Designing a nanobody against a helix-turn-helix protein

The target is a DNA-binding helix-turn-helix protein from Eubacteriales, or possibly one domain of it: MMIIHFDPVLNGCVNMDVASRYSNDEARFLKNIGFRIQFFRKKCGMSQEELAEKSNLSYSTISHIESTSTYPMSIIALYRIAAALNIAPYQLLMFD

The starting nanobody, numbered sequentially along its chain, is: EVQLVESGGGLVQAGGSLRLSCVASGITGILPILAWYRQPPGNERDWVATIFYSETAYADSVKGRFTVSRDNAKNTLYLQMNSLEPEDTATYYCWDAENDIWGQGTLVTVSS

In silico complex, binder last:
Amino acid sequence: MMIIHFDPVLNGCVNMDVASRYSNDEARFLKNIGFRIQFFRKKCGMSQEELAEKSNLSYSTISHIESTSTYPMSIIALYRIAAALNIAPYQLLMFD
Amino acid sequence: EVQLVESGGGLVQAGGSLRLSCVASGITGILPILAWYRQPPGNERDWVATIFYSETAYADSVKGRFTVSRDNAKNTLYLQMNSLEPEDTATYYCWDAENDIWGQGTLVTVSS
């Protein structure tokens, strides 16, 4: 376990790559899934609140998933969202 | 430093048509997820249409009247607006989802 302790040599040199949760490709992948969800939701005329209710996820969760943030949703969240949108889960991954 | 510039807005009589353009610059490659929004005077910005890669979706209020398309060679998104109604009066904005960038908007006024 690494305990963060101030040391001029160690603590002054934070590796930007270590602080990043995701590579550029992984971040784009997560963003695309979020926008794919937004695309289907808007196509159905559904609000984010309605999607949250139907998928049994919080409004905050839906909002973060659809934003430009890199939200790491669970596979179960993906399944619930697809079911709420009346589509197959794989359709949320079809972008290309 | 992606930039989006809309054009094609103007004054048109009800029942008329306009084609809006949104030219993207400062990009490397294609912007796969683009949308049109509109903001009626004194109101919130409303979704109009999205092009997601090769798929399109439209708000109910514009289905059958508006068509979104793009020309990847010109990095340009289009909105063909037919059978315009006074309720379509708004400033129309182009949005690039991946970069969260908006254009400056182009005003469309539909007179009765």

All structures and binding outcomes here are computational predictions, and none has been measured.

Trial 1 makes the mutations E55K and T56I in the binder's CDR2. E55 forms a salt bridge with target R36 and rests against target F39, which T56 only grazes. Predicted binding is greatly reduced relative to the starting design, which serves as the reference, and the variant cannot be placed reliably on the target. A lysine facing an arginine probably turns attraction into repulsion, although T56I may also contribute.

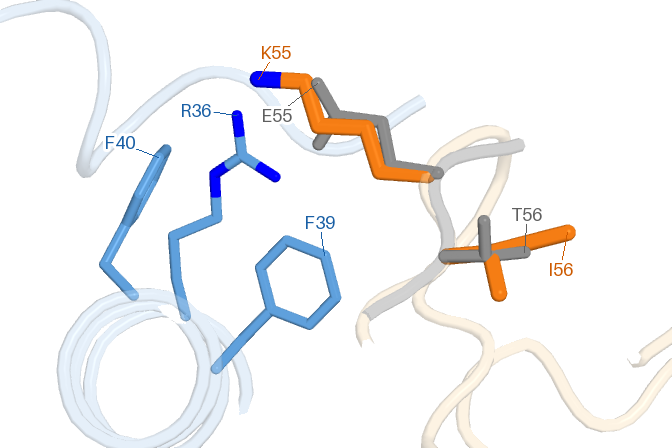
E55K and T56I near target R36 and F39, overlaid on the reference pose, with old side chains gray, new ones orange and target residues blue. In every panel, a dashed line is a polar contact in that particular model; only those that persist from model to model count as bonds in the text.

Trial 2 combines Y53T in CDR2 with E98D in CDR3. Y53 hydrogen bonds to target N32 and lies against the target's loop residues F95 and D96, while E98 pairs with target R28 and also hydrogen bonds to N32. The result is a large reduction in predicted binding, with no dependable binding mode. Both side chains become shorter and may no longer reach their partners.

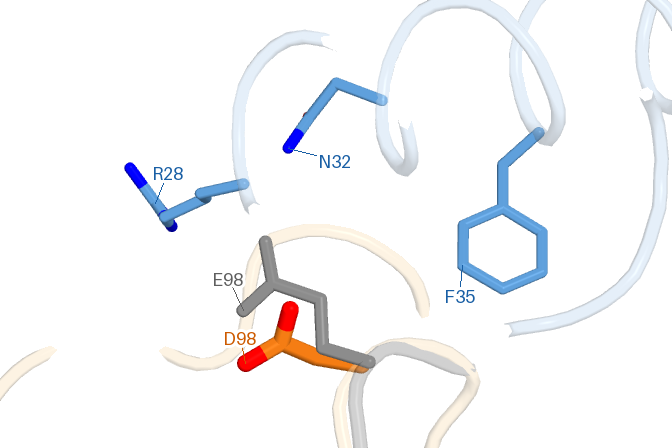
E98D beside target R28, N32 and F35, overlaid on the reference pose.

Trial 3 changes the same two neighbors of target N32, using Y53H and E98N. Predicted binding is again sharply reduced, and the pose is uncertain. Histidine keeps a ring, but a smaller and more polar one, and asparagine has no charge to offer target R28. Either change could be responsible.

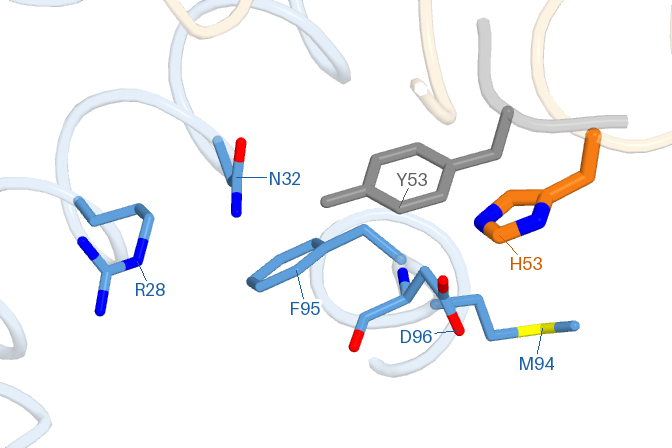
Y53H with target N32, F95 and D96.

Trial 4 tests T56K and D100S. T56 sits at the edge of target F39, and D100, in CDR3, touches the target's loop residue T68. Predicted binding is reduced. K56 makes only the same glancing contact, S100 has no steady partner, and binder E98 loses its hydrogen bond to target N32. The lysine seems to add little, but the contacts do not establish which mutation does the harm.

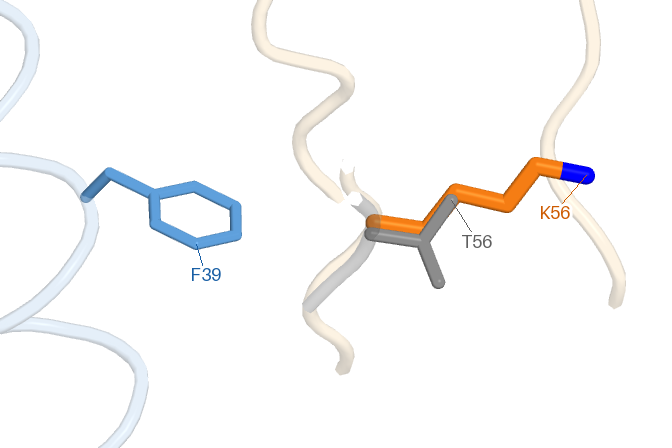
T56K next to target F39.

Trial 5 pairs F52I with E55M. Binder F52, in CDR2, nestles among target F35, R36, F39 and F95, next to the salt bridge from E55 to R36. Here predicted binding is heavily reduced, and no trustworthy pose emerges. Both replacements are hydrophobic, yet isoleucine lacks a flat face for the aromatic cluster and methionine cannot balance the arginine's charge. Hydrophobicity alone appears insufficient for this patch.

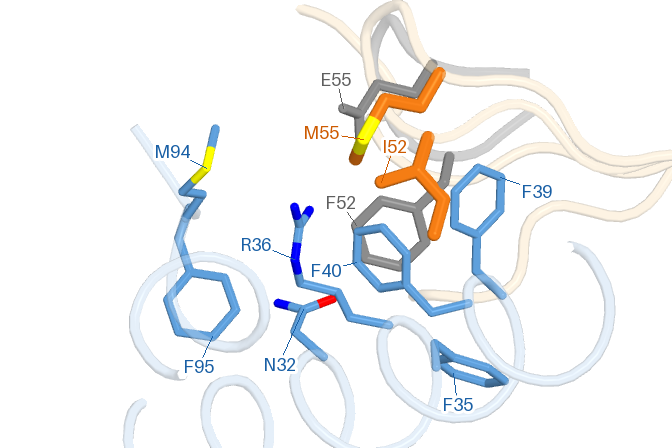
F52I and E55M among target F35, R36, F39 and F95.

Trial 6 introduces E55D, at the contact with target R36 and F39, and D100P, at the contact with target T68. This pair leaves predicted binding reduced. D55 keeps both the salt bridge and the F39 contact, and P100 still touches T68, but binder E98 no longer hydrogen bonds to target N32. The shorter acid or the rigid proline may shift the fit, though the retained contacts explain little.

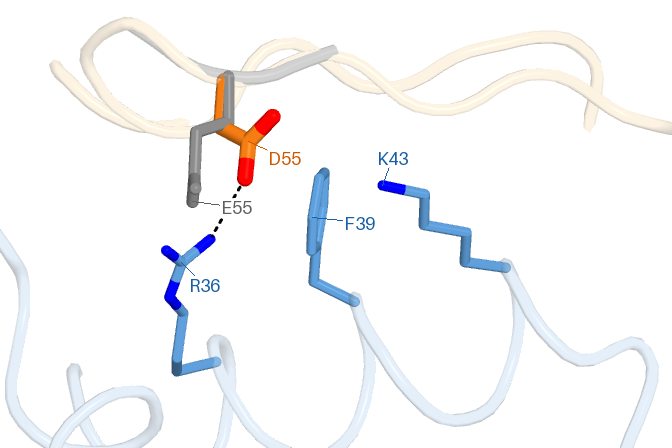
E55D near target R36, F39 and K43, with the old binder overlaid on the new pose.

Trial 7 makes two CDR3 mutations, A97S and D100T. A97 lies against target F35, and D100 against target T68. Predicted binding is reduced. S97 keeps the F35 contact and adds a hydrogen bond to target Q38, while T100 has no lasting contact. Elsewhere, binder P32 and E98 move against F35 and Y53 against target N32, but W95 leaves F35, and E98 loses its bonds to target R28 and N32. One new hydrogen bond apparently cannot pay for this rearrangement.

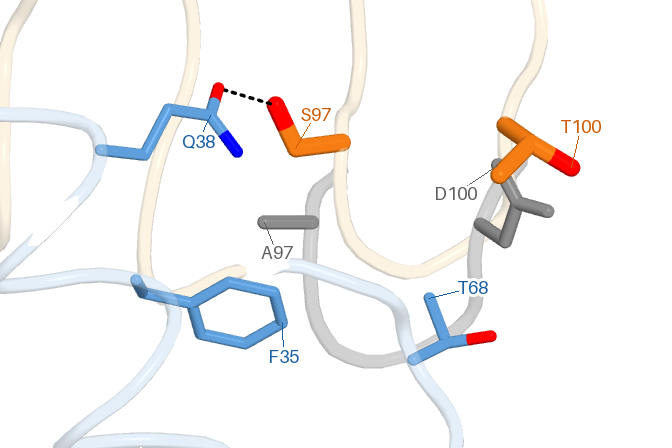
A97S and D100T with target F35, Q38 and T68.

Trial 8 brings in W95Y and A97Y, at two CDR3 positions that both touch target F35. Predicted binding is improved, and this variant becomes the reference. Y95 makes no steady target contact, whereas Y97 lies against target F35 and Q38 and hydrogen bonds to Q38. Tyrosine plausibly suits this stretch of helix because it offers a ring to the phenylalanine and a hydroxyl to the glutamine. The smaller residue at 95 may make room for it, so the credit belongs to the pair. Binder E98 again loses its hydrogen bond to target N32, which suggests that this bond is dispensable.

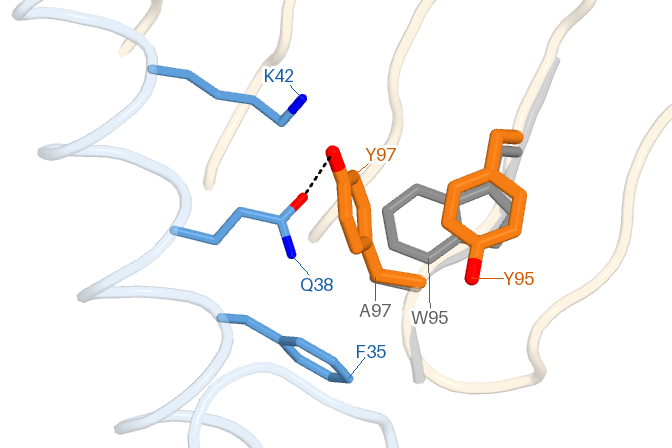
A97Y and W95Y with target F35, Q38 and K42.

Trial 9 applies I33Y and Y53Q to the new reference. I33, in CDR1, touches target F35, and Y53 rests on target F95 and D96. Predicted binding is essentially unchanged, so neither mutation is kept. Y33 contacts target F35 and F39 and hydrogen bonds to Q38 and the backbone of F39, and binder E98 gains a backbone hydrogen bond with target K31. However, Q53 only brushes target M94, F95 and D96, binder Y97 loses its bond to Q38, and D100 leaves target T68. The gains and losses may simply cancel.

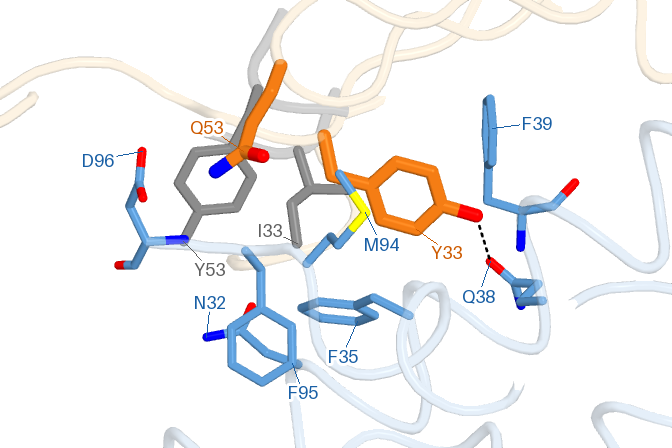
Y53Q and I33Y with target F35, Q38, F39, F95 and D96.

Trial 10 tries I33V and Y97F. Both original residues contact target F35, and Y97 also lies against and hydrogen bonds to target Q38. Predicted binding stays about level, and the reference stands. V33 and F97 both still touch F35, while the Q38 interactions and the contact of binder D100 with target T68 disappear. This suggests that the ring at 97 matters more than its hydroxyl, with the caveat that position 33 changes too.

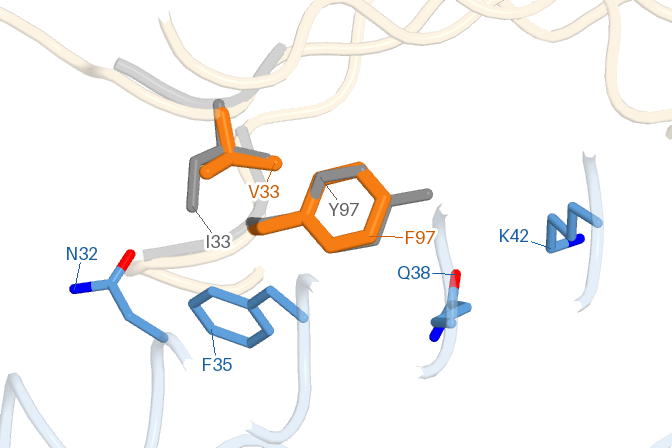
Y97F and I33V with target F35 and Q38.

Trial 11 replaces two acidic CDR3 residues through E98L and D100G. E98 holds the salt bridge with target R28, and D100 touches target T68. Predicted binding is improved, and both mutations join W95Y and A97Y in the reference. L98 now leans on target F35, G100 has no steady contact, and the binder's framework residue Y37 gains a hydrogen bond to target K42. An exposed salt bridge often contributes little because water competes for both charges, so covering more of F35 may be the better trade. Glycine may also help the loop settle, and the two effects cannot be separated.

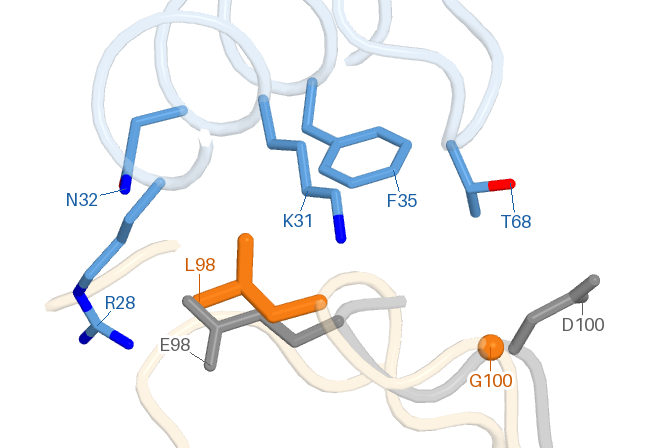
E98L and D100G with target R28, F35 and T68.

Trial 12 makes Y53S and Y97H. In the current reference, Y53 hydrogen bonds to target N32 and touches N32, F95 and D96, while Y97 touches target F35 and hydrogen bonds to Q38. Predicted binding is severely reduced, and the complex has no well-defined arrangement. Serine probably falls short of the surface that Y53 spans, and histidine offers F35 a less hydrophobic ring than tyrosine or phenylalanine does.

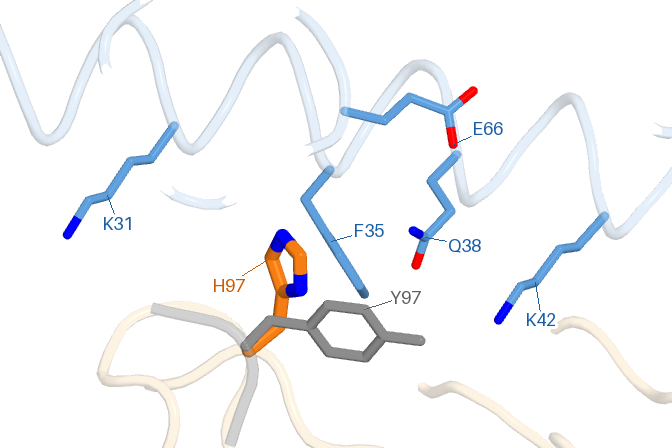
Y97H near target F35, Q38 and K42.

Trial 13 combines I33L, at the contact with target F35, and Y53R, at the contact with target N32, F95 and D96. The prediction is for greatly reduced binding, without a reliable pose. Arginine could in principle pair with D96, but it also brings positive charge near target R28 and R36. Leucine branches differently from isoleucine and may fit less well, so the cause remains open.

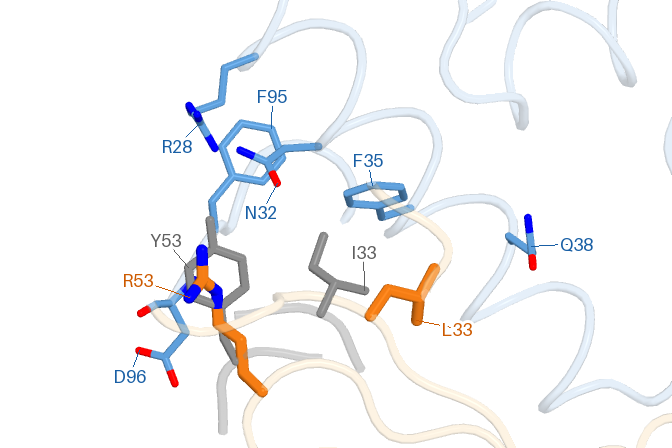
Y53R and I33L with target R28, N32, F35, F95 and D96.

Trial 14 places serines in CDR2 with F52S and A57S. F52 fills the space among target F35, R36, F39 and F95, and A57 sits against target F39 and K43. Predicted binding is strongly reduced, and the binder's placement is uncertain. Losing the ring probably leaves a gap in the aromatic cluster, though a polar group at 57 could add to the cost.

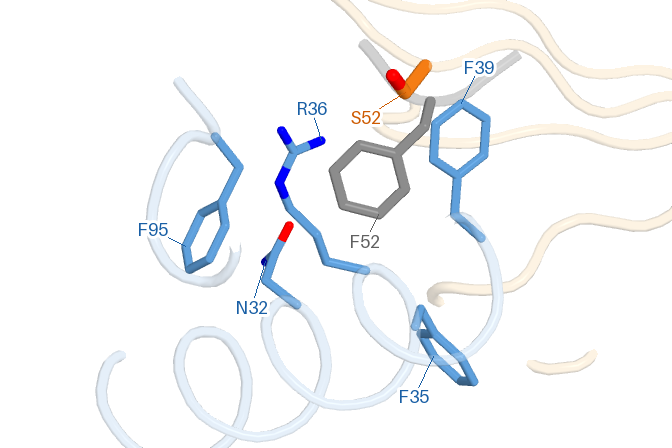
F52S among target F35, R36, F39 and F95, overlaid on the reference pose.

Trial 15 changes CDR1 with L31P and I33L. L31 has no steady contact with the target, and I33 touches target F35. A large reduction in predicted binding follows, again with no credible pose. Proline restricts the backbone and could reshape the loop even from outside the interface. I33L, shared with trial 13, is also a suspect, but it is never tested alone.

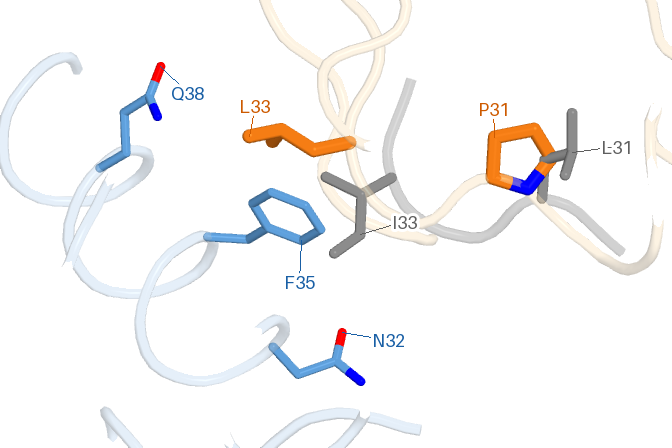
I33L and L31P near target N32, F35 and Q38.

Trial 16 tests F52I and L98P. Both original residues touch target F35, and F52 also meets target R36, F39 and F95. Predicted binding is much reduced, and no pose can be trusted. As in trial 5, isoleucine probably cannot stand in for the ring, while proline may both bend CDR3 and uncover part of F35.

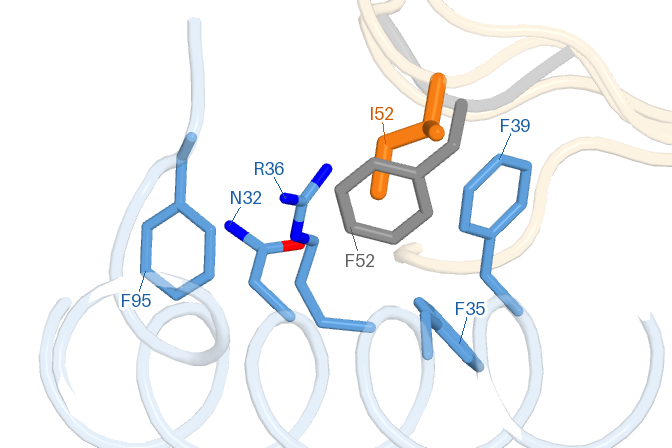
F52I with target F35, R36, F39 and F95.

Trial 17 pairs A57Y with L98D. A57 lies against target F39 and K43, and L98 against target F35. Predicted binding is steeply reduced, with no settled binding mode. Tyrosine may be too bulky for the space alanine occupies, and aspartate puts a short, charged side chain where leucine covered an aromatic ring.

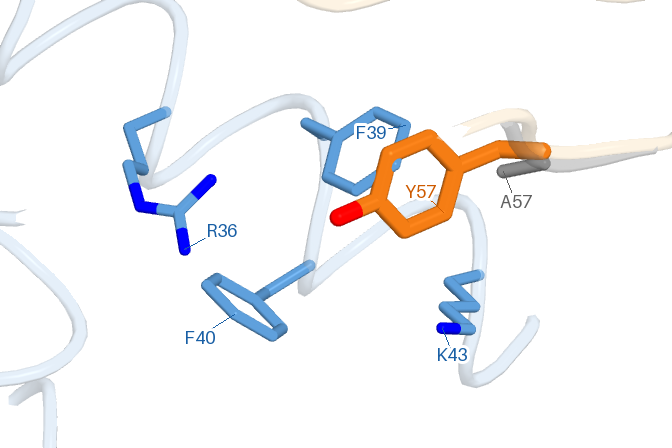
A57Y near target F39 and K43, overlaid on the reference pose.

The best design overall is the one from trial 11, carrying W95Y, A97Y, E98L and D100G. Its predicted binding is improved over the start, and its modelled interface is moderately confident.

Its sequence is: EVQLVESGGGLVQAGGSLRLSCVASGITGILPILAWYRQPPGNERDWVATIFYSETAYADSVKGRFTVSRDNAKNTLYLQMNSLEPEDTATYYCYDYLNGIWGQGTLVTVSS

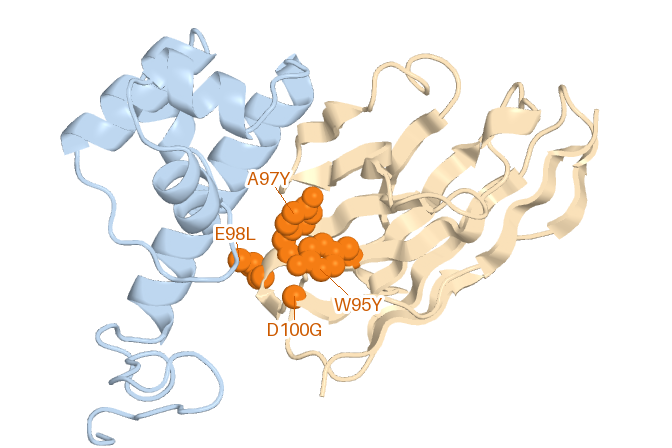
The final complex, with the target pale blue, the binder pale orange and the side chains that differ from the start as orange spheres.

The predictions favor a binder that covers the target's helical face around F35 and F39. At target F35, they favor an aromatic ring at binder position 97, leucine at 98 and isoleucine at 33, where valine also seems tolerated. Target F39 is met by binder T50 and a small residue at 57, and F52 supplies an aromatic ring between the two phenylalanines. Around this core, the predictions favor glutamate at 55 for target R36, tyrosine at 53 for target N32, F95 and D96, and framework Y37 and W47 for target K42. The salt bridge to target R28 and the contact with target T68 appear expendable.

The predictions argue against removing the ring at binder position 52 or the negative charge at 55, and against short or positively charged residues at 53. Prolines in CDR1 or CDR3, leucine at 33, bulk at 57 and short polar residues at 98 also appear only in variants with reduced predicted binding. Because every trial changes two residues together, these preferences remain inferences from pairs.